# Designing a nanobody against PqqD

The surface this nanobody covers on its target, bacterial coenzyme PQQ synthesis protein D (PqqD), takes in an exposed strand edge, the loops beside it and a neighboring patch of helices. All structures and binding outcomes here are predictions from modeled interfaces, not measurements.

Target sequence: MKLKEGILRHHDRNDEYIGVTTGDLAETFNGMIRYNTTTHFILEKLQADTTKEELITSLCQEYDVTPTEASADLTPLLQELTTLGLLEK

Starting nanobody: QVQLVESGGGLVQAGGSLRLSCAASGSITIGKYAGWYRQAPGKQRELVAAIIGIGLLVYADSVKGRFTLSRDNAKNTVYLQMNSLKPEDTAVYYCNVRSEGDYWGQGTQVTVSS

The two are predicted to dock like this:
Amino acid sequence: MKLKEGILRHHDRNDEYIGVTTGDLAETFNGMIRYNTTTHFILEKLQADTTKEELITSLCQEYDVTPTEASADLTPLLQELTTLGLLEK
Amino acid sequence: QVQLVESGGGLVQAGGSLRLSCAASGSITIGKYAGWYRQAPGKQRELVAAIIGIGLLVYADSVKGRFTLSRDNAKNTVYLQMNSLKPEDTAVYYCNVRSEGDYWGQGTQVTVSS
């Protein structure tokens, strides 16, 4: 899985990030996302093709969380990105 | 019995502000997914804003920069601050929470007059 091209992303201030869909991607979802440093970490990993297991490993290494906790945090995030059409299989 | 209680809707002039509240009761928790949808007469229900898990906020293009979604975990409540309201924001607004199930509020009417 990999984040699709066409999200213009910007670090706004104080651990806040903004993404806006552009181009052909805006036809799939026309809107904005706002996110924190933790979500930014995940989205940066999604710039290259990766797996949920690799993302869990990365979260456990970066944050003091268990694999079960990381999976529980990732599941709704990845599900919504898929629903919005922002992920490549 | 579990339920979502929506409040804060009403009639407001264009350019005005409203704050919608959605309080979850019972075993419903707002931590995984909480959001607002709206439906105008004769139109499909559309996503307005959602907050997901560890801090992904999603806004529809039509409300970006004007609406702000937040949550208060201590009160188990999600809020939609709506500023710079336009007549096209007129709709029934529905709270949606996804936890062990998919829960919807009864809806609150927002009417924006020109």

Numbering runs sequentially along each chain, not by an antibody scheme. Every swap is in the nanobody and is made on the current lead, initially the starting design.

Round 1. Gly55Asp/Val58Ile changes two CDR2 residues. Gly55 grazes the target's Arg34, Tyr35, Asn36 and Thr39, while Val58 rests on target Phe29 and Leu84. Computed binding drops sharply, and the starting design stays. No reliable pose emerges, so neither swap can be singled out, though aspartate may be hard to fit where there was no side chain.

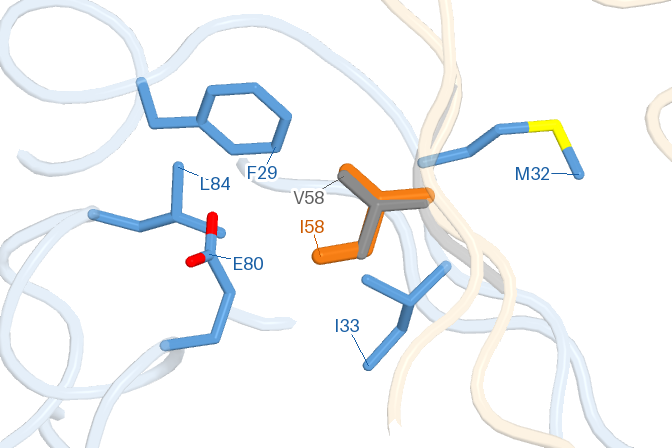
Val58Ile near target Phe29, Met32, Ile33, Glu80 and Leu84, with the old side chain gray, the new one orange and target residues blue. In every panel, a dashed line is a polar contact in that particular model; only those that persist from model to model count as bonds in the text.

Round 2. Ile54Val/Arg98Tyr pairs CDR2 with CDR3. Ile54 makes a backbone hydrogen bond to target Asn36 and packs against Thr38 and Asp73; Arg98 only brushes target Glu80. The variant ranks far worse and is dropped. Its placement is uncertain, but less packing at 54 or losing a positive charge near Glu80 could be responsible.

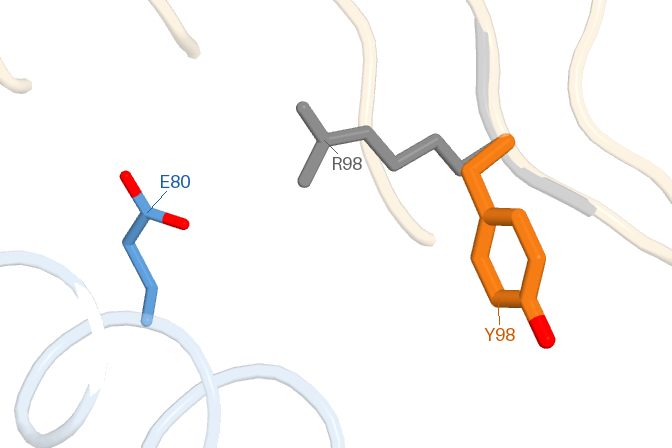
Arg98Tyr beside target Glu80, with the variant overlaid on the earlier design's pose.

Round 3. Gly55Ala/Leu57Val alters the glycine again, along with a leucine that lies against target Arg34 and pairs with it backbone to backbone. The result is a large predicted loss, with no dependable pose. Valine generally suits strands, so I would suspect the added methyl at 55, but the pair cannot settle that.

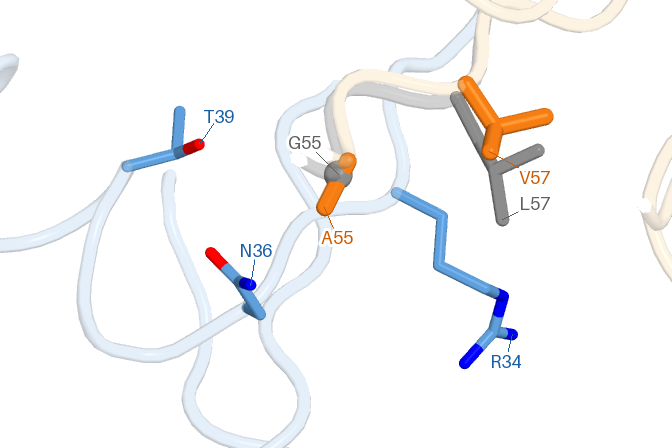
Leu57Val and Gly55Ala with target Arg34, Asn36 and Thr39.

Round 4. Tyr33Phe/Gly55Thr removes the hydroxyl from a CDR1 ring resting on target Glu80 and gives the lightly contacting position 55 a branched side chain. Computed binding again falls steeply, leaving the lead unchanged. The model cannot place this variant confidently. All three failed replacements of Gly55 had partners, so the case against them is circumstantial.

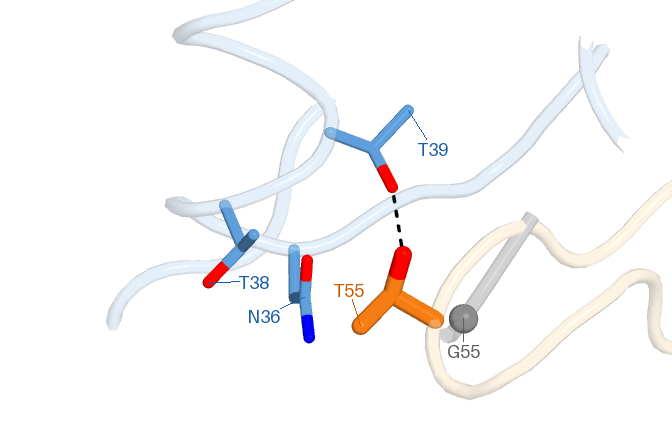
Gly55Thr near target Asn36, Thr38 and Thr39.

Round 5. Ile52Val/Gly53Ser trims a CDR2 residue lying on target Pro76 and Glu80 and enlarges a neighbor with no consistent contact. This ranks better and becomes the current lead. Val52 keeps both contacts, and Ser53 skims target Ala72, Asp73 and Pro76. The nanobody's Lys32 now reaches target Pro76, Ile54 reaches Leu77, and Val58 reaches Ile33. Together the swaps may let the loop settle closer.

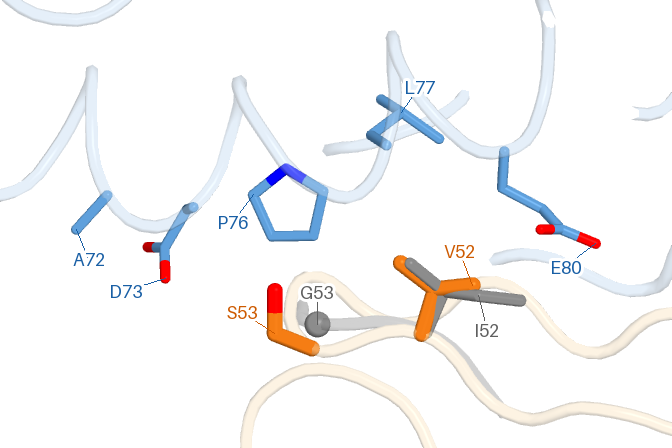
Ile52Val and Gly53Ser with target Ala72, Asp73, Pro76, Leu77 and Glu80.

Round 6. Leu57Asn/Val58Tyr replaces the leucine paired with target Arg34 and the valine touching target Phe29, Ile33 and Leu84. The pair is expected to reduce affinity greatly and is discarded. No trustworthy pose results. Asparagine is a poorer strand former, and tyrosine may be too large for the patch.

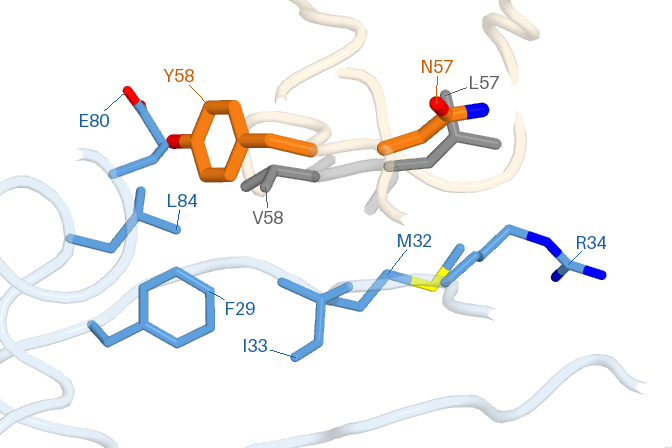
Val58Tyr and Leu57Asn with target Phe29, Met32, Ile33, Arg34, Glu80 and Leu84.

Round 7. Thr29Ser/Val58Ile combines a CDR1 position that has no stable target contact with the same valine on target Phe29, Ile33 and Leu84. Computed binding goes up, and both swaps carry forward. Ile58 keeps Phe29 and Leu84 and trades Ile33 for Glu80. Ser53 gains packing on target Pro76, while Ile54 loses Leu77. Ser29 still makes no steady contact, so a better fit at 58 is plausible, though not isolated. Isoleucine's acceptance here also points toward Gly55Asp as the problem in round 1.

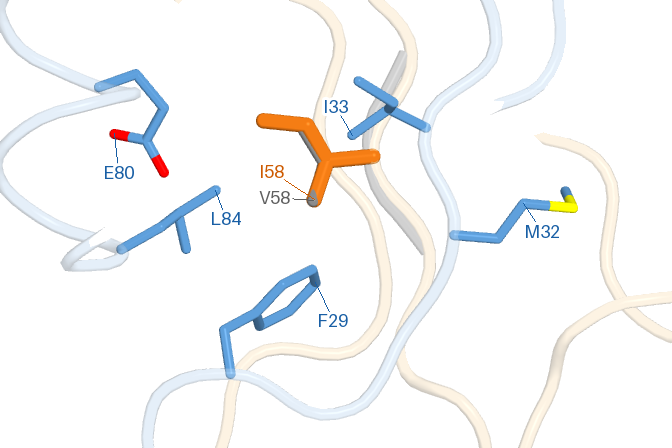
Val58Ile among target Phe29, Met32, Ile33, Glu80 and Leu84.

Round 8. Ile54Val/Tyr59Met shortens the residue on target Thr38 and Asp73 and replaces a CDR2 tyrosine that both packs against and backbone-pairs with target Met32. It ranks far worse, so the lead holds. Both positions keep their backbone bonds, but Met59 loses its packing and Val54 exchanges Thr38 for Leu77. Contacts along the helix also shift: Ser53 loses a hydrogen bond to the backbone of target Asp73, while Lys32 gains a salt bridge to that residue. The new contacts apparently do not compensate.

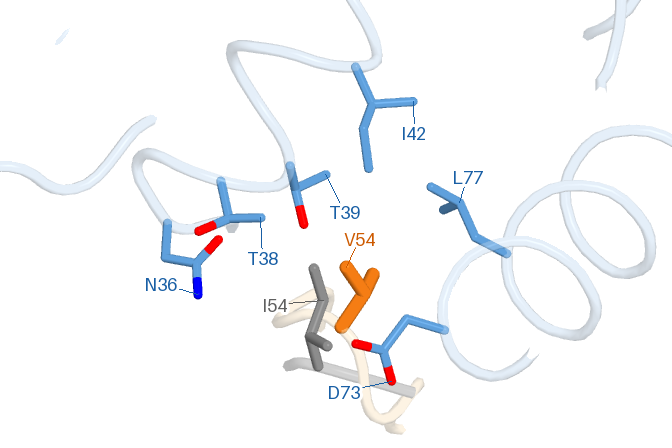
Ile54Val with target Asn36, Thr38, Thr39, Ile42, Asp73 and Leu77.

Round 9. Ile58Trp is a single swap at the residue touching target Phe29, Glu80 and Leu84. A large predicted loss follows, and isoleucine stays. There is no credible pose. Taken with the tyrosine in round 6, this suggests a site too shallow for a large ring.

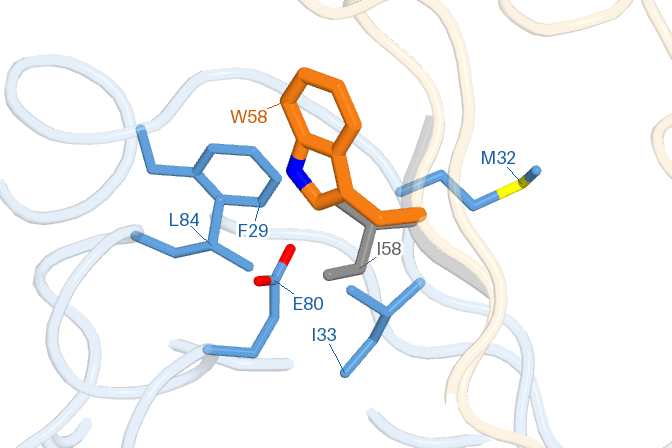
Ile58Trp with target Phe29, Met32, Ile33, Glu80 and Leu84.

Round 10. Gly55Ser changes only the glycine, which in this lead lightly touches target Arg34 and Tyr35. Computed binding goes down, and glycine is retained. Ser55 gains a backbone hydrogen bond to target Thr39 and Ile58 picks up Ile33, but Ile54 comes off Thr38. The loop may need glycine's small size or backbone freedom, which would fit every replacement tried here.

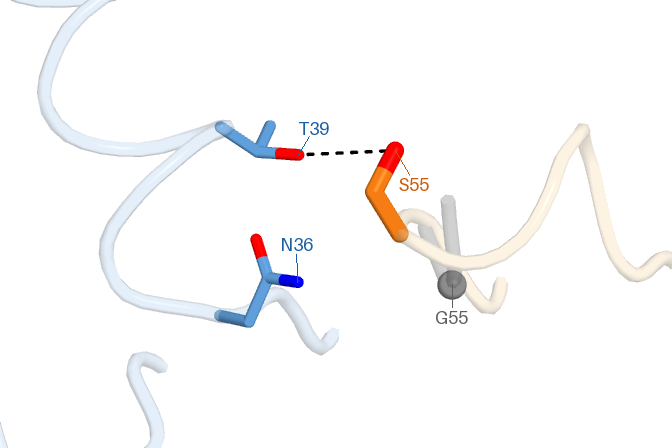
Gly55Ser beside target Asn36 and Thr39.

Round 11. Leu56Val shortens a CDR2 side chain nestled among target Ile33, Tyr35 and Leu77. The variant ranks worse and is set aside. Val56 keeps Tyr35 and Leu77 and adds Thr39, but loses Ile33, which Ile58 now touches. Ile54 also shifts from target Thr38 to Thr39. Leucine's longer reach probably fills this hydrophobic space better.

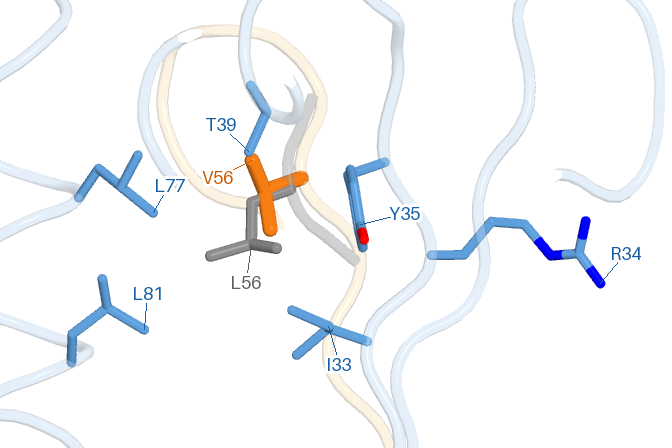
Leu56Val with target Ile33, Arg34, Tyr35, Thr39, Leu77 and Leu81.

Round 12. Ile54Phe puts a ring at the position that packs on target Thr38 and Asp73 and bonds to Asn36. This is a predicted gain, making it the current lead. Phe54 keeps those contacts, adds a backbone hydrogen bond to target Thr39, and reaches Ile42, Leu59, Leu74 and Leu77. Lys32 forms a salt bridge with target Asp73, and Ser53 gives up Pro76 but bonds to the backbone of Leu77. The ring seems to fill a hydrophobic pocket between helices that isoleucine left partly empty.

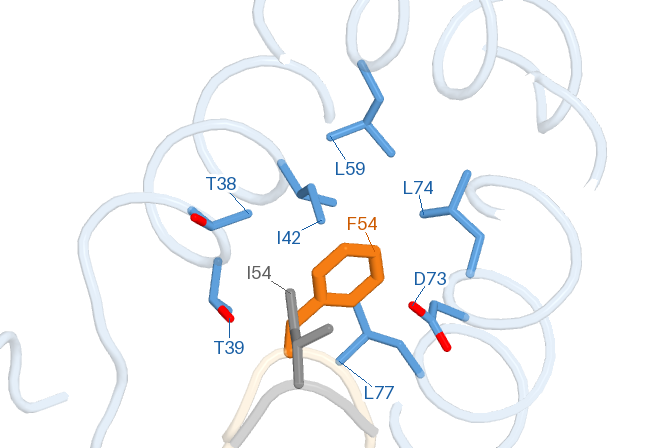
Ile54Phe among target Thr38, Thr39, Ile42, Leu59, Asp73, Leu74 and Leu77.

Round 13. Lys32Trp/Leu56His replaces the CDR1 lysine contacting target Asp73 and Pro76, plus the leucine on target Ile33, Tyr35 and Leu77. Computed binding plunges, and neither swap is kept. The pose is unresolved, but removing a salt bridge and putting a polar ring in a greasy site could each be costly.

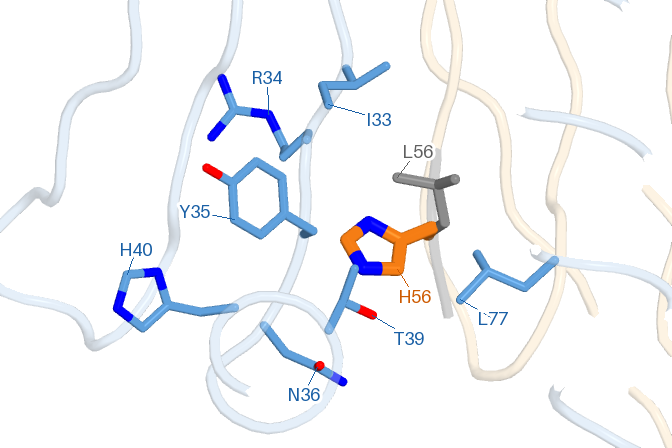
Leu56His, overlaid on the earlier design's pose, with target Ile33, Arg34, Tyr35, Asn36, Thr39, His40 and Leu77.

Round 14. Tyr33Asn/Ser53Tyr changes the ring on target Glu80 and the serine that sits against target Asp73, hydrogen-bonding to its backbone and that of Leu77. The design ranks far below the lead and is dropped. No convincing pose is found. Tyrosine may crowd the helix at 53, while asparagine offers less packing surface at 33.

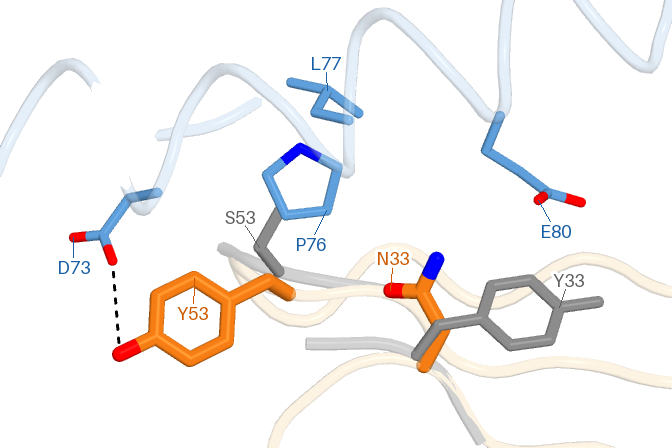
Ser53Tyr and Tyr33Asn with target Asp73, Pro76, Leu77 and Glu80.

Round 15. Phe54Glu/Leu56Ile alters the ring in the helical pocket and the leucine on target Ile33, Tyr35 and Leu77. The swaps are expected to reduce affinity sharply, so the lead stands. Glu54 loses the pocket contacts and sits near the like-charged target Asp73, whose salt bridge with Lys32 disappears. Ile56 trades Ile33 for Thr39, as valine did. The misplaced charge is the likelier culprit, though both may contribute.

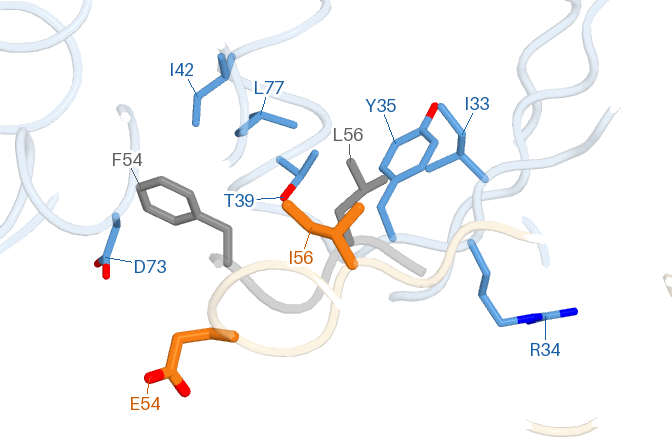
Phe54Glu and Leu56Ile with target Ile33, Arg34, Tyr35, Thr39, Ile42, Asp73 and Leu77.

Round 16. Tyr33Arg/Ser53Leu revisits the tyrosine on target Glu80 and the serine bonded to the helix backbone. The predicted loss is large, and both swaps are rejected. No firm pose is available to show whether arginine could pair with Glu80. As in round 14, bulk at 53 is a reasonable suspect, but Tyr33 changes both times too.

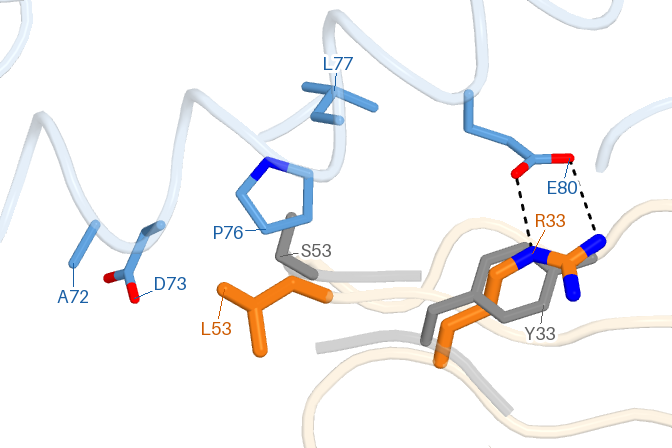
Ser53Leu and Tyr33Arg with target Ala72, Asp73, Pro76, Leu77 and Glu80.

Round 17. Phe54Tyr adds a hydroxyl to the ring packed among target Thr38, Ile42, Leu59, Asp73, Leu74 and Leu77. Computed binding is essentially unchanged, and phenylalanine stays. Tyr54 keeps most contacts but loses Leu59 and the bond to Thr39. The pocket appears to tolerate the hydroxyl without benefiting from it.

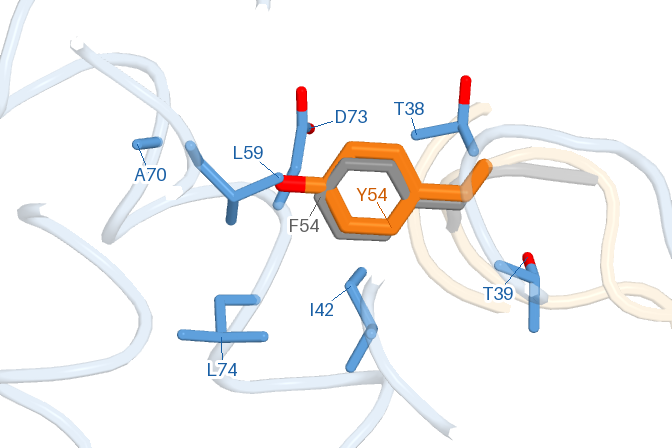
Phe54Tyr with target Thr38, Thr39, Ile42, Leu59, Ala70, Asp73 and Leu74.

The best design overall comes from round 12 and carries Thr29Ser/Ile52Val/Gly53Ser/Ile54Phe/Val58Ile. It ranks far better than the start, with a confidently predicted interface.

Final nanobody: QVQLVESGGGLVQAGGSLRLSCAASGSISIGKYAGWYRQAPGKQRELVAAIVSFGLLIYADSVKGRFTLSRDNAKNTVYLQMNSLKPEDTAVYYCNVRSEGDYWGQGTQVTVSS

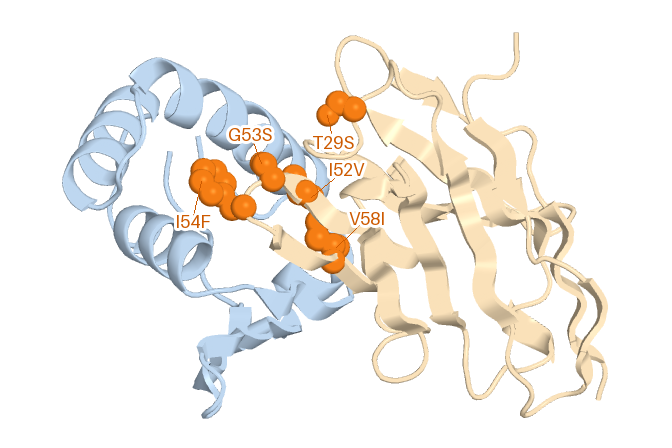
The whole final complex, with the target pale blue, the nanobody pale orange and side chains that differ from the start as orange spheres.

For this target, the predictions favor an interface carried mainly by CDR2. The backbones of the nanobody's Leu57, Tyr59 and framework Asp61 pair with target Arg34, Met32 and Asn30. Position 54 does best with phenylalanine or tyrosine in the pocket between helices, 56 with leucine reaching target Ile33, and 58 with a moderate aliphatic side chain such as isoleucine. The favored loop also has Val52 on the helix, a small hydrogen-bonding serine at 53 and glycine at 55. Around this core, Lys32 and Arg98 form salt bridges with target Asp73 and Glu80, and Tyr33 packs on Glu80.

The predictions argue against replacing Gly55, shortening Leu56 or putting a large ring at 58. Bulk at 53 and a smaller or acidic residue at 54 also look best avoided, although that evidence comes only from paired swaps.